Student: Which surface does this binder cover on its target, an archaeal HTH marR-type domain-containing protein?

Target sequence: MPKKGKEIFEVFFRRKPAMILVALRQNTKNKYGSVLAKEVDCTYSHAVKILQEMEKSNLVSFQKNGRIKTIELTECGNKVAEHIEKIKTLL

Starting binder: NKIIKKVKKLIKKIVKVAKKKAKSPSEEEEAEEIARAAPRLVRRAEENPELAEHLLPVLPFWLRFYERLLN

Computed backbone of the complex, before any changes:
């Protein structure tokens, strides 16, 4: 892969955590763990582990909406996701 | 200047943690990719202060993810 900027982004930031944060910021409808896992091509259990760590880091919060548990970006999580998108364009 | 110095330090820590935590062949290969790309990322941040400004708030969280093997 001769594209150095794209290669750098892929190595450091095209990881499941970065992909989940960006997906949460870009899509108001992708607020479920199962949908996020499918979108980033990982197992549900792996996605849940990442989301739980993000909650501990105050990047996301879990919300109950009736029978469904949804994920929302916190203010901090939204800022981090925005930074990741800017890094993608600058690399 | 202060931003670049902090960014360089965080990238160096990420490389060290990735190498230290690698236990499987695929994790070792990932750590090598990170180590090869790290000088290139530093150079890009030195060339573009805007990039460095966006990296600084993100890298501490990435360091934590590497420490917890959440990729």
């Amino acid at each position: 892969m001769p594209k150095k900027g794209k290669e750098i982004f892929e190595v450091f930031f095209r990881r499941k955590p970065a992909m989940i944060l960006v997906a949460l910021r870009q899509n108001t409808k992708n607020k479920y763990g199962s949908v996020l896992a499918k979108e980033v091509d990982c197992t549900y259990s792996h996605a849940v582990k990442i989301l739980q760590e993000m909650e501990k880091s105050n990047l996301v919060s879990f919300q109950k909406n009736g029978r469904i548990k949804t994920i929302e970006l916190t203010e901090c999580g939204n800022k981090v996701a925005e930074h990741i998108e800017k890094i993608k364009t600058l690399l | 200047n202060k931003i670049i110095k902090k960014v360089k330090k965080l990238i160096k820590k990420i490389v060290k943690v990735a190498k230290k935590k690698a236990k499987s062949p695929s994790e070792e290969e990932e750590a090598e990719e990170i180590a090869r790309a790290a000088p290139r990322l530093v150079r890009r941040a030195e060339e573009n202060p805007e990039l460095a400004e966006h990296l600084l708030p993100v890298l501490p969280f990435w360091l934590r993810f590497y420490e917890r093997l959440l990729n």

Tutor: A largely hydrophobic face that includes the target's F12, F13, P17, I84 and I87, bordered by charged residues such as E53. The binder meets it with helices 2 and 3. All structures and binding outcomes here are computed, not measured.

Student: Would W62T hurt how this binder sticks to the target?

Tutor: No, it's predicted to help, actually. In helix 3, W62 hydrogen-bonds to the backbone of target F12 and lies against F13, P17, A18, L21 and I84. Threonine only grazes F12 and F13, while binder F65 gains target L59. Lost contacts don't explain a gain, though the bulky indole may crowd this spot. This variant becomes the parent sequence.

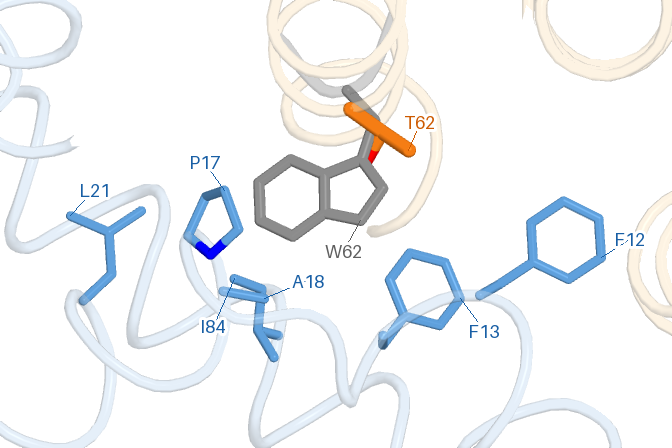
W62T beside target F12, F13 and P17, with the old side chain gray, the new one orange and target residues blue. In every panel, a dashed line is a polar contact in that particular model; the text counts only contacts that most of the models share.

Student: Could I34V+L55A+F65M+R68A give the binder a tighter hold?

Tutor: Yes, a tighter hold is predicted. V34 in helix 2 keeps target F12 but loses V11. In helix 3, A55 largely lets go of target F13 and I87, M65 trades target M54 and L59 for R14, and A68 gives up a salt bridge to target E53. Meanwhile, binder I11 and I14 reach target F12, and binder F61 reaches P17. Smaller side chains may let the helices settle closer, but no single edit can be credited. All four join the parent sequence.

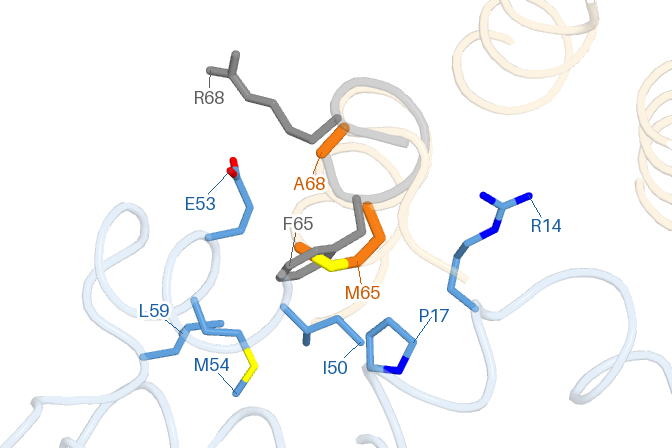
F65M and R68A near target R14, P17, E53 and M54.

Student: What is the net effect of A38Y+R44Y+R64L+M65Q?

Tutor: A large predicted loss in binding, with no reliable pose. In the parent sequence, R44 hydrogen-bonds to the backbone of target L90 and L91, R64 pairs with target E53, and M65 touches target P17. A38 sits just off target F12, where tyrosine might not fit, but the cause is unresolved.

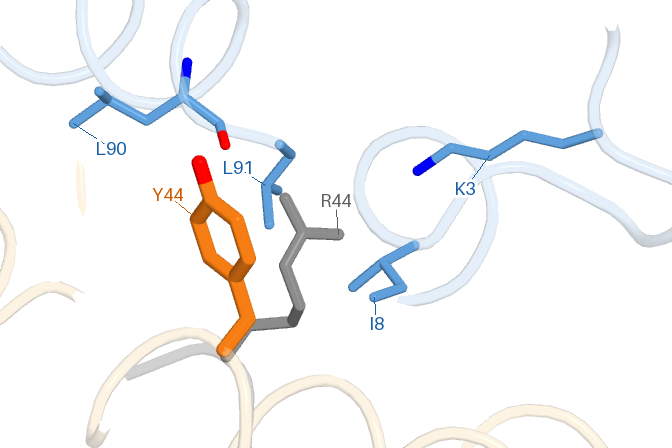
R44Y laid onto the parent sequence's pose, near target I8, L90 and L91.

Student: Rank E33R against the parent sequence: which binds more strongly?

Tutor: Neither; they look equivalent in the predictions. This helix 2 position swaps a salt bridge with target K6 for contact with V11, suggesting that the charge pair is dispensable. The parent sequence stays.

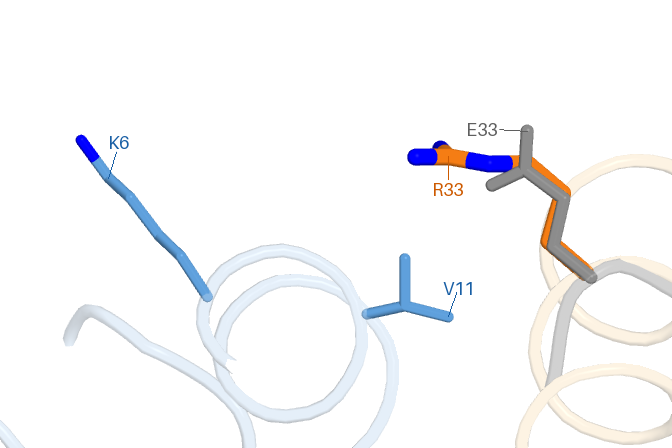
E33R with target K6 and V11.

Student: Tell me whether H54Q+F61I+Y66H+N71W affects binding.

Tutor: It seems to: predicted binding weakens greatly. Q54 keeps the hydrogen bond to target H83 but loses I87. F61 fills a pocket of target P17, A18, L21, M54 and L59, whereas I61 touches only L59 and V80. H66 loses the hydrogen bond to target F12's backbone, and terminal W71 loses one to target H46. The emptied hydrophobic pocket is a plausible cause, though not an isolated one.

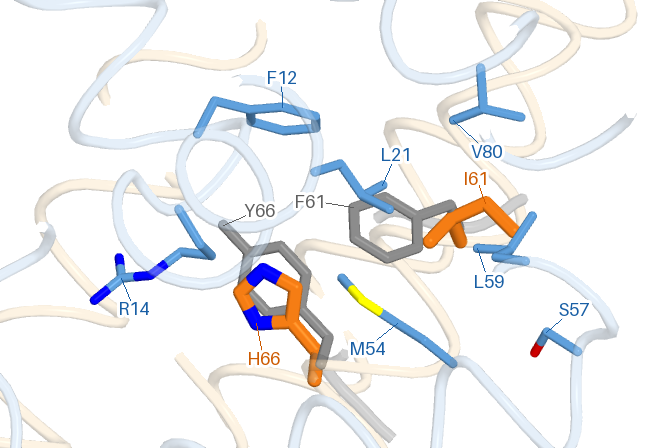
F61I and Y66H among target F12, R14, L21, M54 and L59.

Student: Does A37F+L41H+V58E+F61V weaken or strengthen the association?

Tutor: It's predicted to weaken it severely, leaving no dependable pose. In the parent sequence, A37 touches target V11, L41 covers target I8, F12 and F13, and V58 nestles among target F13, H83, I84 and I87. Putting polar groups at those last two sites probably costs desolvation energy, and valine removes the ring of binder F61 as well.

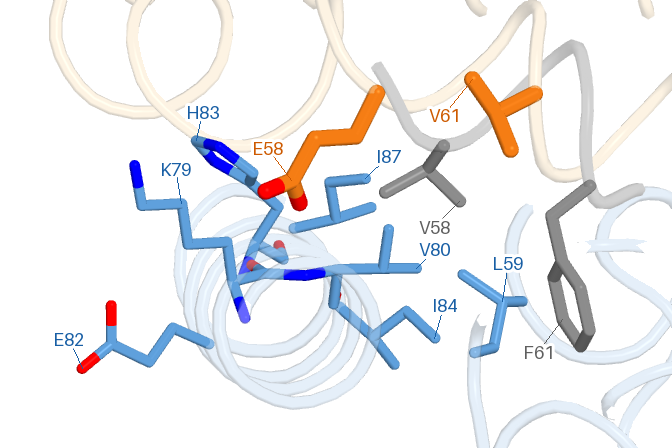
F61V and V58E laid onto the parent sequence's pose, near target L59, V80, H83, I84 and I87.

Student: Would L59R hurt how the binder sticks?

Tutor: Yes, it's predicted to hurt badly, and no convincing pose emerges. Binder L59, in helix 3, rests against target F12 and F13. This edit comes alone, so the position clearly matters, probably because a charge is poorly accommodated against those rings.

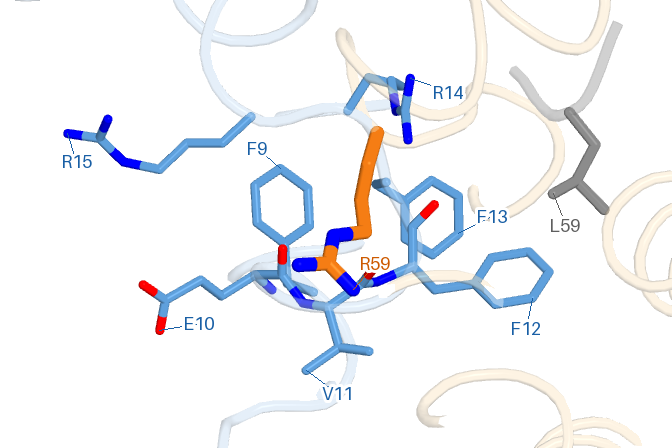
L59R laid onto the parent sequence's pose, near target F12, F13 and R14.

Student: Could V34I+T62W+M65F+A68R tighten the hold?

Tutor: No, the modelled hold is looser. These starting residues restore contacts: I34 with target V11, F65 with target M54, and R68's salt bridge with target E53. But as W62 reclaims target P17, A18 and L21, binder F61 is displaced from P17, L21 and M54. The two rings seem to compete for one pocket, which would also fit the gain from W62T.

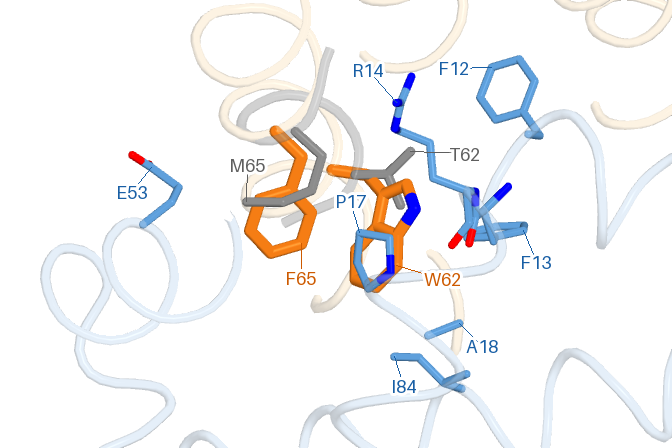
T62W and M65F near target F13, P17, A18 and E53.

Student: What is the net effect of I11F+I14V+R64G+Y66K?

Tutor: A large net loss in predicted binding. In helix 1, F11 still touches target F12, but V14 falls short. G64 and K66 have no lasting target contacts, and binder F61 again slips from target P17, L21 and M54. Glycine may also destabilize helix 3, though the edits can't be separated.

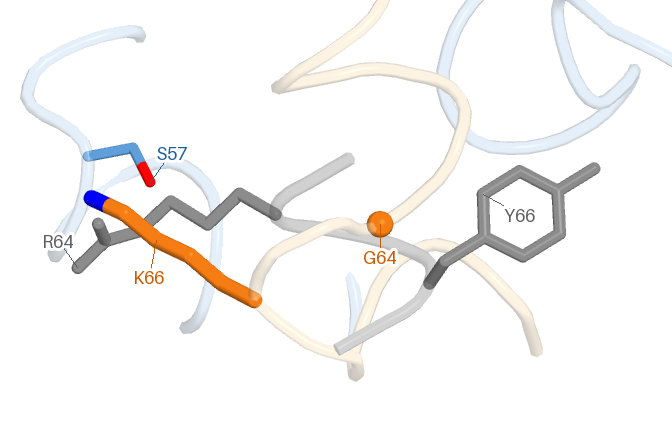
Y66K and R64G near target S57, with the old binder laid onto the new pose.

Student: Which binds more strongly, E33K+R64A+Y66L+L69E or the parent sequence?

Tutor: Neither, by prediction. K33 and A64 give up salt bridges to target K6 and E53. L66 loses the hydrogen bond to target F12 but stays against R14, which E69 just brushes. Binder F61 adds target V80 and I84, and binder L70 gains a backbone hydrogen bond to R14. The lost polar links appear replaceable, and the parent sequence stays.

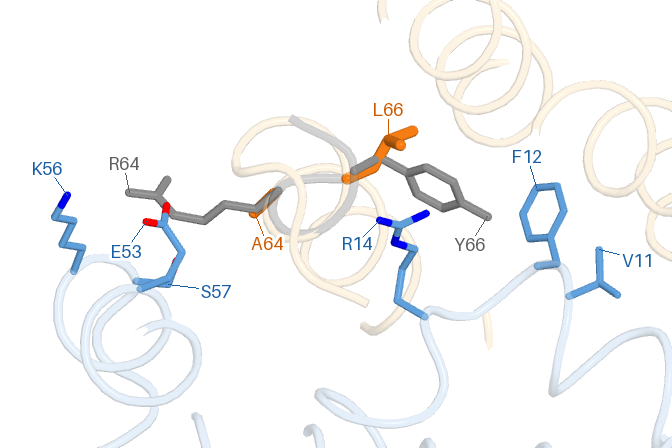
Y66L and R64A near target F12, R14, E53 and S57.

Student: Tell me whether H54E affects binding.

Tutor: It doesn't appear to in the model. Glutamate keeps the hydrogen bond to target H83 and the contact with K86, and trades I87 for L90. Either polar side chain seems to suit this edge, so histidine remains.

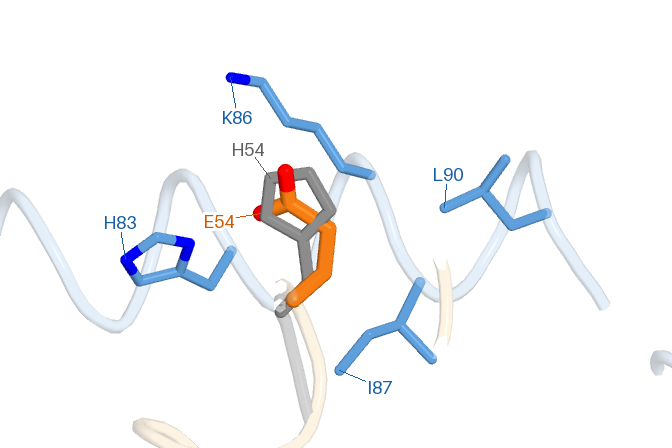
H54E with target H83, K86, I87 and L90.

Student: Does R40F+L41V+R64S+L70Y weaken or strengthen the association?

Tutor: Weakens it, according to the prediction. F40 still touches target I8, but the shorter V41 no longer does. S64 releases target E53 and S57, and Y70, in the binder's tail, leaves target K49, I50 and E53. Thinner packing at either leucine site could be responsible.

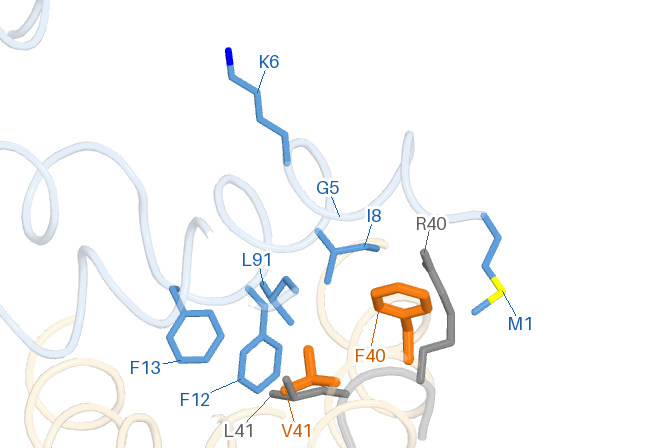
L41V and R40F near target I8, F12, F13 and L91.

Student: Would I14V+V34Y+A38S+R44K hurt binding?

Tutor: Yes, it's expected to hurt a great deal. V14 and S38 lose touch with target F12, while the larger Y34 contacts V11 and F12. K44 drops the backbone hydrogen bonds to target L90 and L91. Binder I11 and Y66 also lose their links to F12, so disturbed packing around that ring is a likely cause.

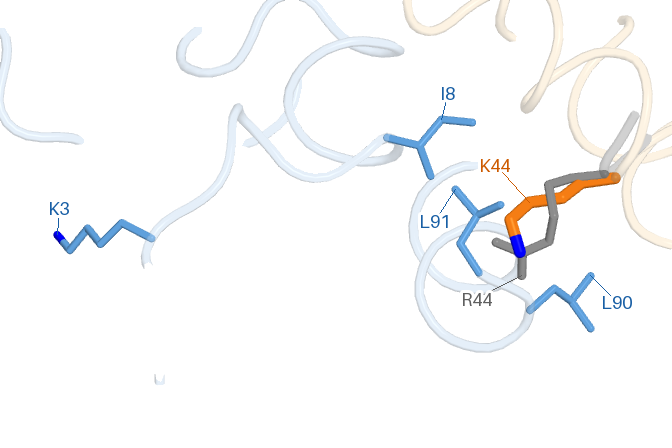
R44K near target I8, L90 and L91.

Student: Could E33K alone give a tighter hold?

Tutor: No, the predicted hold stays similar, so it isn't kept. Lysine loses the salt bridge to target K6 and only skims V11. As with arginine, reversing this charge seems harmless.

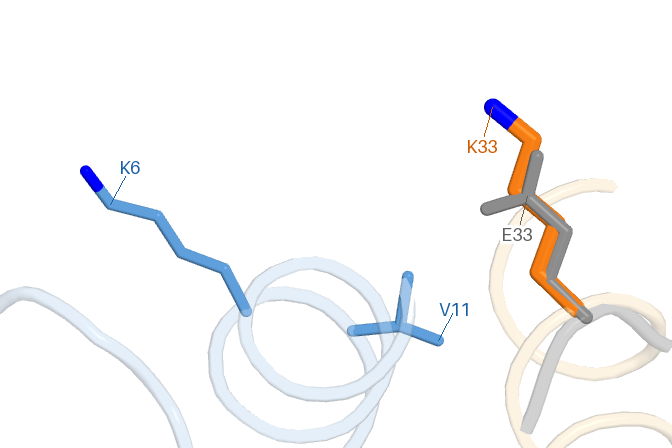
E33K with target K6 and V11.

Student: What is the net effect of R64V?

Tutor: No net effect is predicted, and arginine stays. Valine still touches target E53, without the salt bridge or the hydrogen bond to S57. Those bonds probably add little because water competes for them. Losing them is thus unlikely to explain the earlier setbacks involving binder position 64.

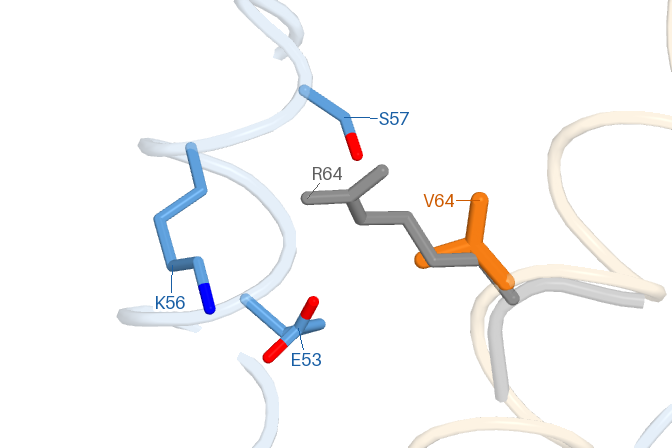
R64V with target E53, K56 and S57.

Student: Rank R44K alone against the parent sequence.

Tutor: They come out level in predicted binding, so the parent sequence stands. Lysine lies against target I8 instead of hydrogen-bonding to L90 and L91. That points to the other edits, or their combination, for the loss with I14V+V34Y+A38S+R44K.

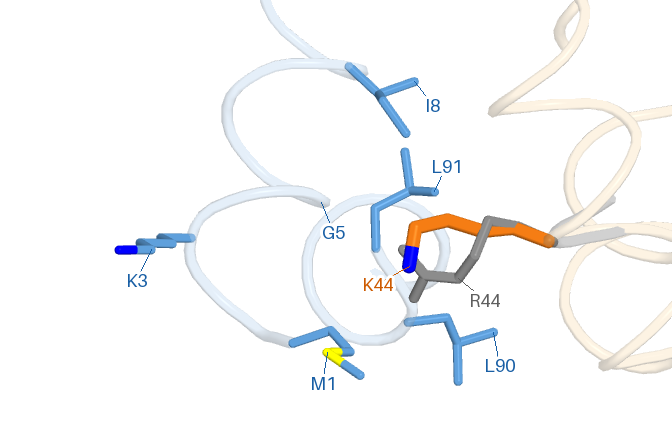
R44K with target I8, L90 and L91.

Student: Tell me whether L59F affects binding.

Tutor: It doesn't appear to, computationally, and leucine is retained. Phenylalanine touches target F12 and F13 just as leucine does. Set beside L59R, this suggests that the site needs hydrophobicity more than an exact shape.

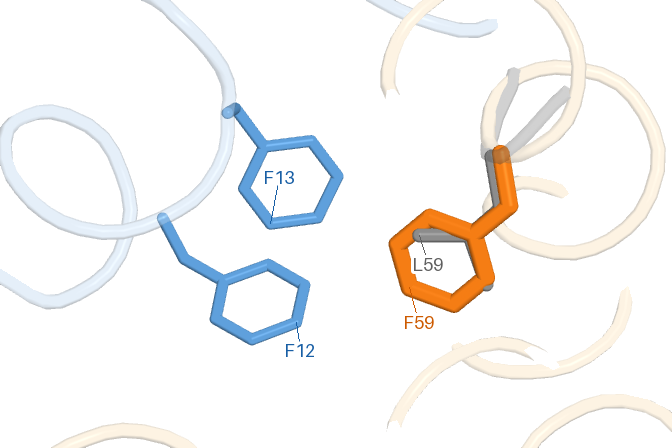
L59F against target F12 and F13.

Student: Which design is best overall?

Tutor: The one carrying I34V+L55A+W62T+F65M+R68A, predicted to bind far better than the start.

Final binder: NKIIKKVKKLIKKIVKVAKKKAKSPSEEEEAEEVARAAPRLVRRAEENPELAEHALPVLPFTLRMYEALLN

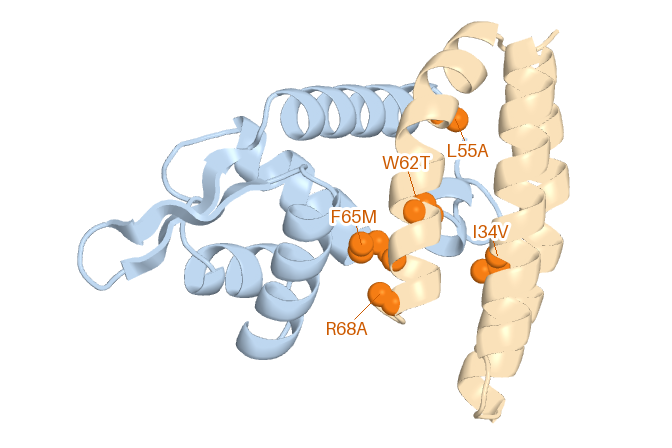
The final complex, with the target pale blue, the binder pale orange and side chains that differ from the start as orange spheres.

Student: So what does this target want from a binder?

Tutor: The predictions favor hydrophobic cover for target F12 and F13, with leucine or phenylalanine at binder position 59, supported by binder I11, I14, V34 and L41. They also favor binder V58 against target I84 and I87, and binder F61 in the pocket around target P17, L21 and M54, with a small neighbor such as T62. Of these, only positions 59 and 62 are tested by single edits.

Binder positions 33, 44, 54 and 64 tolerate the single substitutions tried, even when salt bridges or hydrogen bonds disappear. The predictions argue against arginine at 59 and tryptophan at 62 and, less certainly, against shrinking F61, putting polar groups at 41 or 58, or disturbing the packing around target F12.